# Side-chain substitutions in a minibinder against an NYN domain-containing protein

The target is an NYN domain-containing protein from Parvibaculaceae. Its binding site is largely helical, with charged and polar side chains beside hydrophobic patches. The starting design is a 64-residue minibinder that meets this site with two helices.

Target sequence: MTANAPDDDAQAGDTPPPSVVVLCNAAPFREGLAHAFGQASADTDPAALADRLAAERGWAISRTNIYHSSDARLDEDHRKWVERLKDTQSTLVTQPGDIRVRMALDGMRALRERQADILLVMGGDTSFMALAQDTRTAAREQKRTIKFASAFAPSSHPLGQTIPSADHSITIDRDMADKCLMPASATAPSRRIYAGRSIDTTSPAAATPQAPAPRRARPRLMPAIYGTGLIASMMALMWEDVVASGGADALDWSAERWSVSTLLALGKSVVWPLYWLARAFGIDAGGA

Starting design: GREFLEMLRDFIRFMRRMYRDYRSFLRLYREEGLSREDTRLFIEYMRRQFENFMRYMLRKILRL

All structures and effects on binding described here are computed, and none has been tested by experiment. Each trial alters the template, meaning the best design so far. Substituted positions always belong to the binder.

## Trial 1: M to Q at position 15

M15, in the first helix, has no steady contact with the target. Engineered into the template, the substitution to Q is predicted to preserve binding. The binder shifts its pose, but Q15 finds no lasting partner either, which probably explains the tolerance. The template is unchanged.

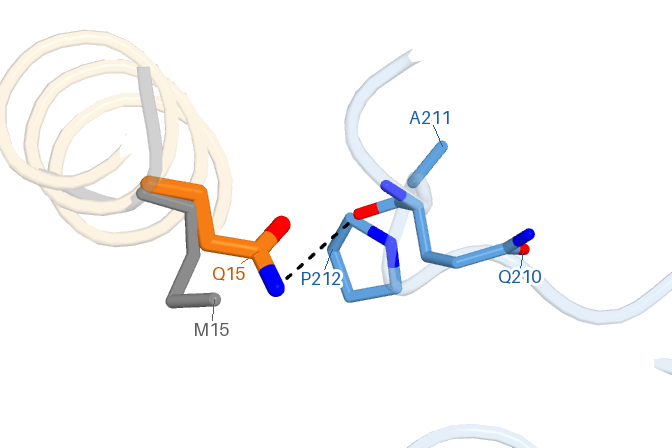
M to Q at position 15 near target Q210, A211 and P212, with the old binder laid onto the new pose; in close-ups the old side chain is gray, the new one orange and target residues blue. Only one of the repeated predictions is pictured each time, with dashes for its possible hydrogen bonds; the text goes by what most predictions agree on, which may be fewer bonds.

## Trial 2: S to H at position 24 and Y to M at position 29

In the first helix, S24 hydrogen-bonds to the backbone of target D98, and Y29 grazes target L105. The computed effect of the pair on binding is unfavorable. The variant has no reliable modeled pose. Histidine may be too bulky to reproduce serine's close approach to the backbone, although either substitution could be responsible. Neither is kept.

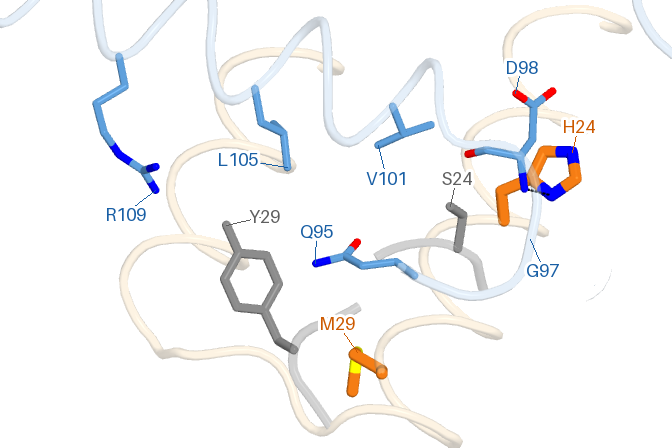
S to H at position 24 and Y to M at position 29, with target Q95, G97, D98, V101, L105 and R109.

## Trial 3: D to V at position 21 and L to Y at position 41

D21, in the first helix, rests against target V101, close to the like-charged D98. L41, in the second, nestles against target M108, R109 and R112. With both substitutions, the complex is predicted to form less readily, and its geometry becomes uncertain. Valine removes a possible repulsion but is a poor helix former, while tyrosine may crowd the space that leucine fills. Their effects cannot be separated, and both are dropped.

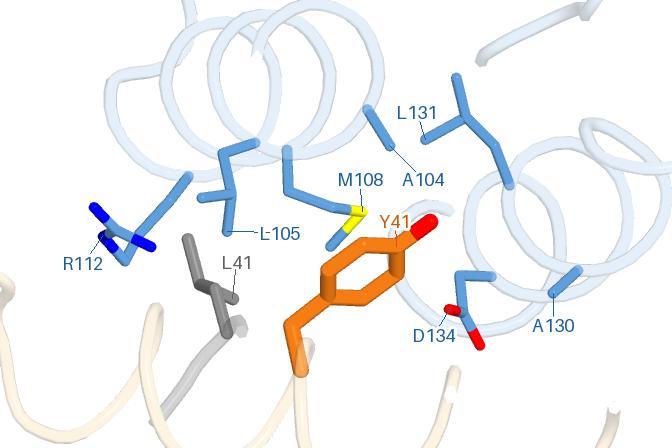
L to Y at position 41, with target A104, L105, M108, R112, A130, L131 and D134.

## Trial 4: F to E at position 4

F4, early in the first helix, only brushes target A232 and M235. With E in its place, predicted binding is preserved. E4 makes no steady contact, but the pose shifts so that binder M15 meets target I231 and binder R27 forms a salt bridge with target D71. The aromatic ring apparently contributes little. The template stands.

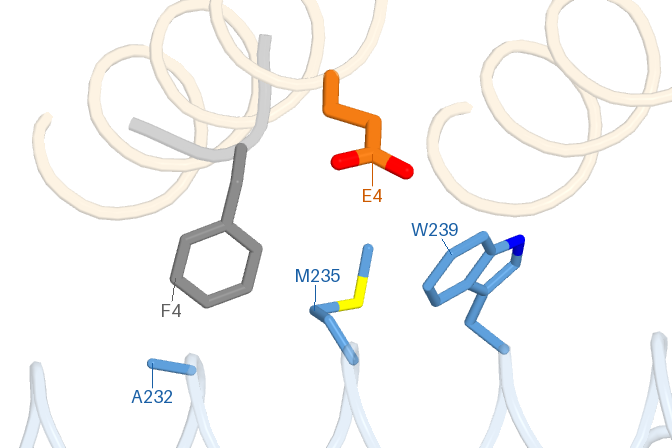
F to E at position 4, with target A232, M235 and W239.

## Trial 5: F to L at position 50

F50, in the second helix, lies against target W258. The L variant is expected to bind the target about as before. The pose shifts and L50 has no steady partner, suggesting that the contact between the aromatic rings is dispensable. The template retains F50.

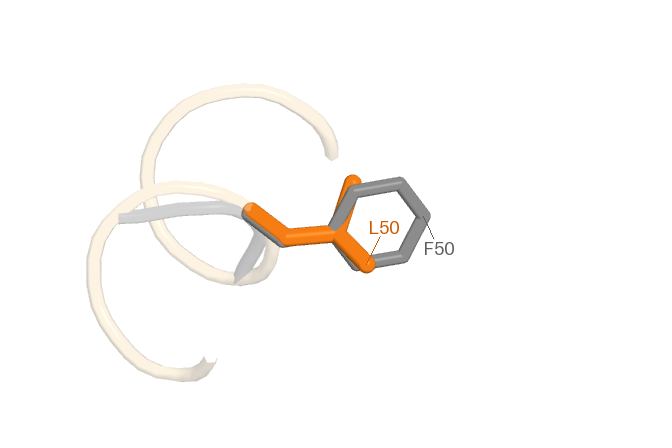
F to L at position 50, with the old binder laid onto the new pose and no target residue close enough to draw.

## Trial 6: R to Y at position 40

R40, in the second helix, sits near another positive charge, target R112. Under the substitution to Y, predicted affinity holds roughly steady. Removing a like charge might be expected to help, but the variant cannot be placed with confidence, so the contacts offer no explanation. The substitution is not kept.

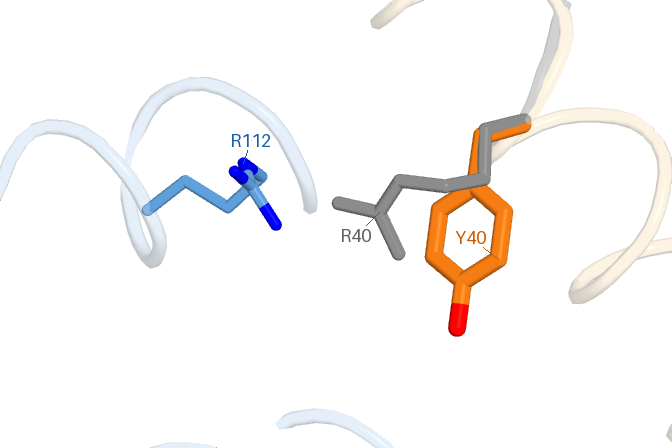
R to Y at position 40 beside target R112, with the variant laid onto the earlier design's pose.

## Trial 7: E to M at position 37 and R to Y at position 48

Both positions lie in the second helix. E37 forms a salt bridge with target R112. R48 lies across target A130, Q133 and D134, forming a salt bridge with D134 and a hydrogen bond with T137. Introduced together, the substitutions are predicted to tighten binding greatly.

M37 has no steady contact. Y48 covers the same patch as arginine and hydrogen-bonds to D134 and T137, while binder Y45 gains contact with target A130. A rigid ring with a hydroxyl plausibly suits this partly polar surface, providing packing and hydrogen bonds with less loss of flexibility. Neither substitution is tested alone, so the gain belongs to the pair. This variant becomes the template.

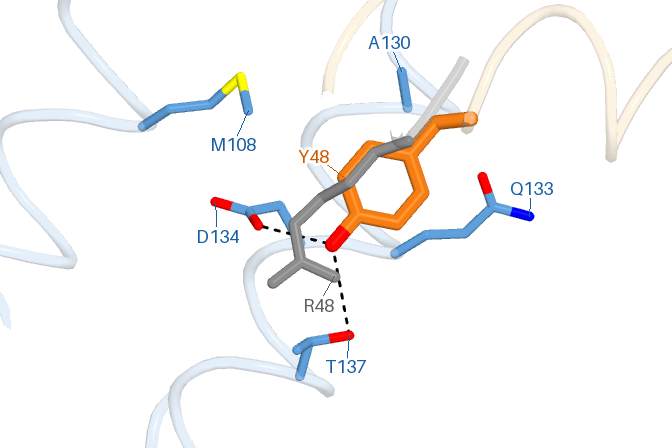
R to Y at position 48, with target M108, A130, Q133, D134 and T137.

## Trial 8: Q to L at position 49

Q49, in the second helix, hydrogen-bonds to the backbone of target S127. The computed effect of L here is strongly unfavorable, and no dependable pose emerges. Leucine is similar in size but cannot hydrogen-bond through its side chain, so it likely leaves the target's backbone without a partner. Q49 stays.

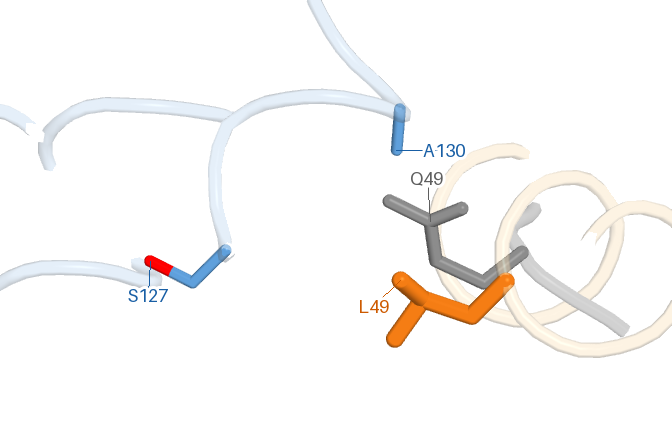
Q to L at position 49, with target S127 and A130.

## Trial 9: E to M at position 32

E32, in the first helix, forms a salt bridge with target R102. Upon substitution to M, the complex is predicted to form much less readily. The pose shifts, and M32 makes only glancing contact with R102. Methionine offers reach without charge, which suggests that the ion pair helps hold this helix in place. E32 is retained.

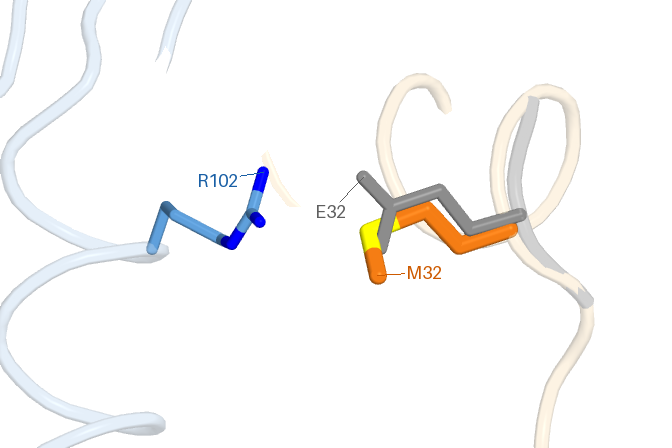
E to M at position 32 beside target R102, with the old binder laid onto the new pose.

## Trial 10: F to Y at position 4

In the current template, F4 rests on target T228. Modeled binding is preserved under the substitution to Y. In a shifted pose, Y4 just skims T228 and binder M7 meets target I231. Since glutamate is also tolerated here, position 4 appears to be peripheral. The template is unchanged.

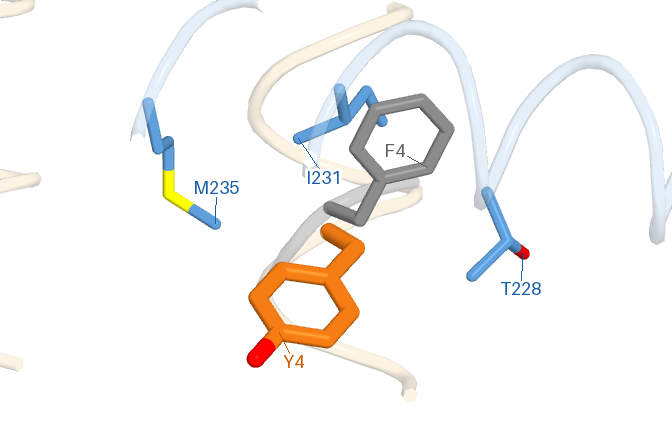
F to Y at position 4 near target T228, I231 and M235, with the old binder laid onto the new pose.

## Trial 11: E to K at position 51

E51, in the second helix, has no persistent partner on the target. With K in its place, the binder is expected to bind much as before. The pose moves, but K51 also stays clear of the target, the likely reason that reversing the charge matters so little. E51 remains.

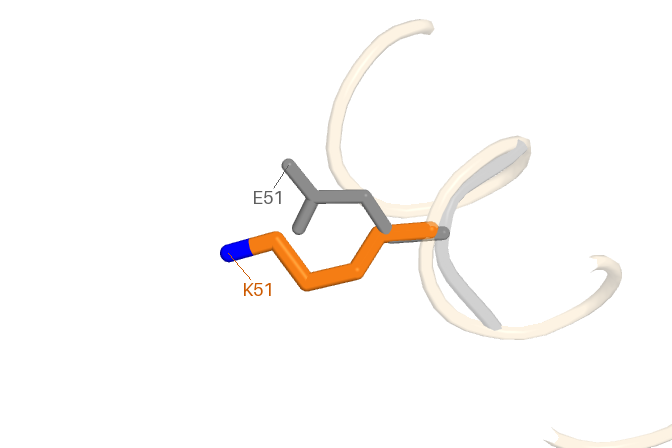
E to K at position 51, with the old binder laid onto the new pose and no target residue close enough to draw.

## Trial 12: F to I at position 50

In the current template, F50 has no steady target contact. Under the substitution to I, predicted affinity goes down. I50 also lacks a partner, although the pose shifts and binder M37 reaches target R112. These contacts do not explain the loss. Isoleucine's branch near the backbone may suit the helix less well than leucine, which was tolerated in the earlier template. F50 is kept.

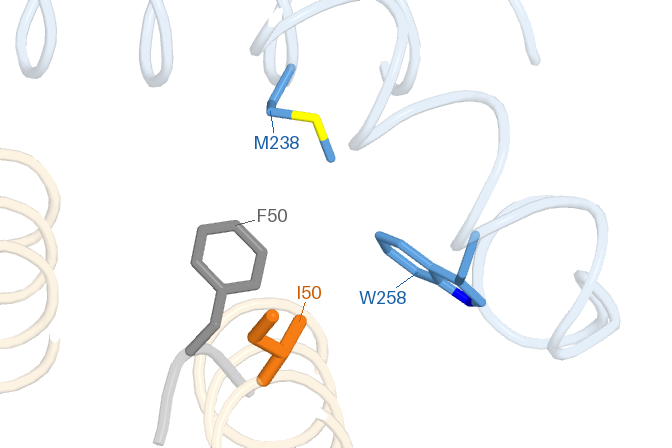
F to I at position 50, with target M238 and W258.

## Trial 13: Y to E at position 48 and L to V at position 58

Y48 covers target A130, Q133 and D134 and hydrogen-bonds to D134 and T137. L58, farther along the second helix, has no steady contact. Engineered into the template, the pair is predicted to loosen binding severely, and the binder's placement becomes uncertain. Unlike arginine or tyrosine, glutamate would bring a negative charge up to D134, while also offering less packing surface. Valine may additionally weaken the helix, so the cause is unresolved. Both are discarded.

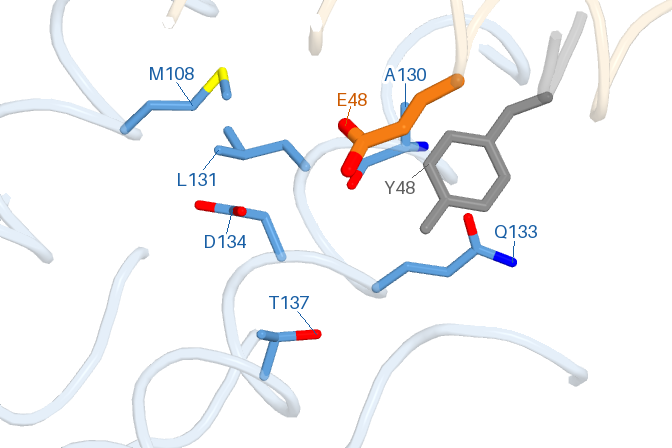
Y to E at position 48, with target M108, A130, L131, Q133, D134 and T137.

## Trial 14: D to Q at position 38

D38, in the second helix, forms a salt bridge with target R109. The computed effect of Q on binding is highly unfavorable, with no trustworthy pose. Glutamine is polar but neutral and longer, so the charge, and perhaps the short reach, of aspartate seems to matter. D38 stays.

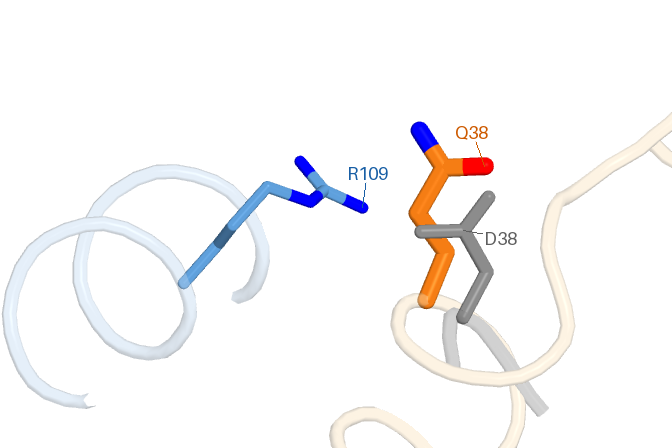
D to Q at position 38 beside target R109, with the variant laid onto the earlier design's pose.

## Trial 15: Y to K at position 29

In the current template, Y29 of the first helix makes no steady target contact. Upon substitution to K, the complex is predicted to form more readily. In a shifted pose, K29 hydrogen-bonds to the backbone of target W253 and lies against S254. Binder M37 also meets target R112, and binder F50 meets target M235. Lysine's flexible chain probably lets its amino group reach this target loop, making a bond that the methionine tried earlier could not offer. This variant becomes the template.

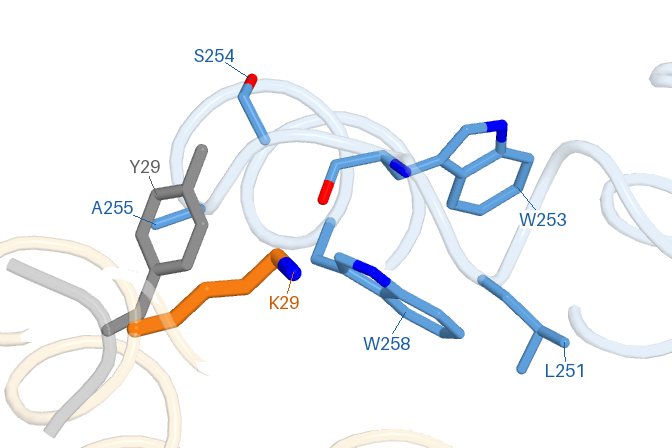
Y to K at position 29 near target L251, W253, S254, A255 and W258, with the old binder laid onto the new pose.

## Trial 16: D to M at position 21 and Y to P at position 45

D21 still touches target V101 near D98. Y45, in the second helix, lies against target A104, M108 and A130. Under the two substitutions, predicted binding is badly impaired, and no convincing pose is found. Proline removes the aromatic ring and disrupts helical hydrogen bonding, making it the likelier cause. However, both variants that replace D21 fare worse, so a role for that residue remains possible. Neither substitution is kept.

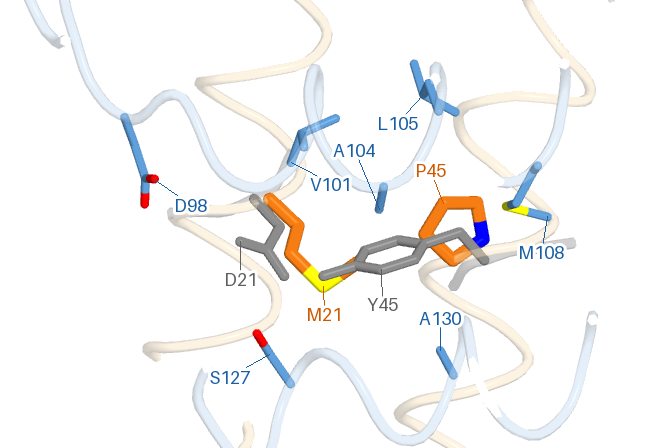
Y to P at position 45 and D to M at position 21 near target D98, V101, A104, L105, M108, S127 and A130, with the variant laid onto the earlier design's pose.

## The resulting design

The best design carries Y to K at position 29, E to M at position 37 and R to Y at position 48. It is predicted to bind far better than the starting design, and its interface is modeled with confidence.

Final design: GREFLEMLRDFIRFMRRMYRDYRSFLRLKREEGLSRMDTRLFIEYMRYQFENFMRYMLRKILRL

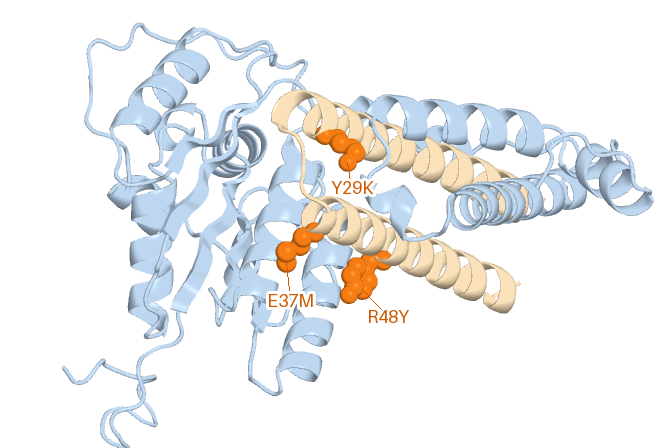
The whole final complex, with the target pale blue, the binder pale orange and side chains that differ from the start as orange spheres.

## What the target wants from a binder

The predictions favor acidic binder residues at positions 32 and 38, facing target R102 and R109. They also favor side chains that hydrogen-bond to the target's backbone: Q49 to S127, K29 to W253 and, on weaker evidence, S24 to D98.

Along the second helix, the favored design packs L41 and Y45 against the surface around target M108, and Y48 against A130, Q133 and D134, with hydrogen bonds to D134 and T137. M37 lies on target R112. The support for these positions comes from paired substitutions. The final model also places binder Y22 and L26 against target W258, and forms salt bridges from binder R30 to target E256 and binder R36 to target D252, though no trial tests these contacts.

Positions 4, 15 and 51 appear tolerant. The predictions argue against neutralizing position 32 or 38, making position 49 hydrophobic, or placing isoleucine at position 50. Less directly, they discourage bulky residues at positions 24 and 41, proline at position 45, and a negative charge at position 48 facing target D134.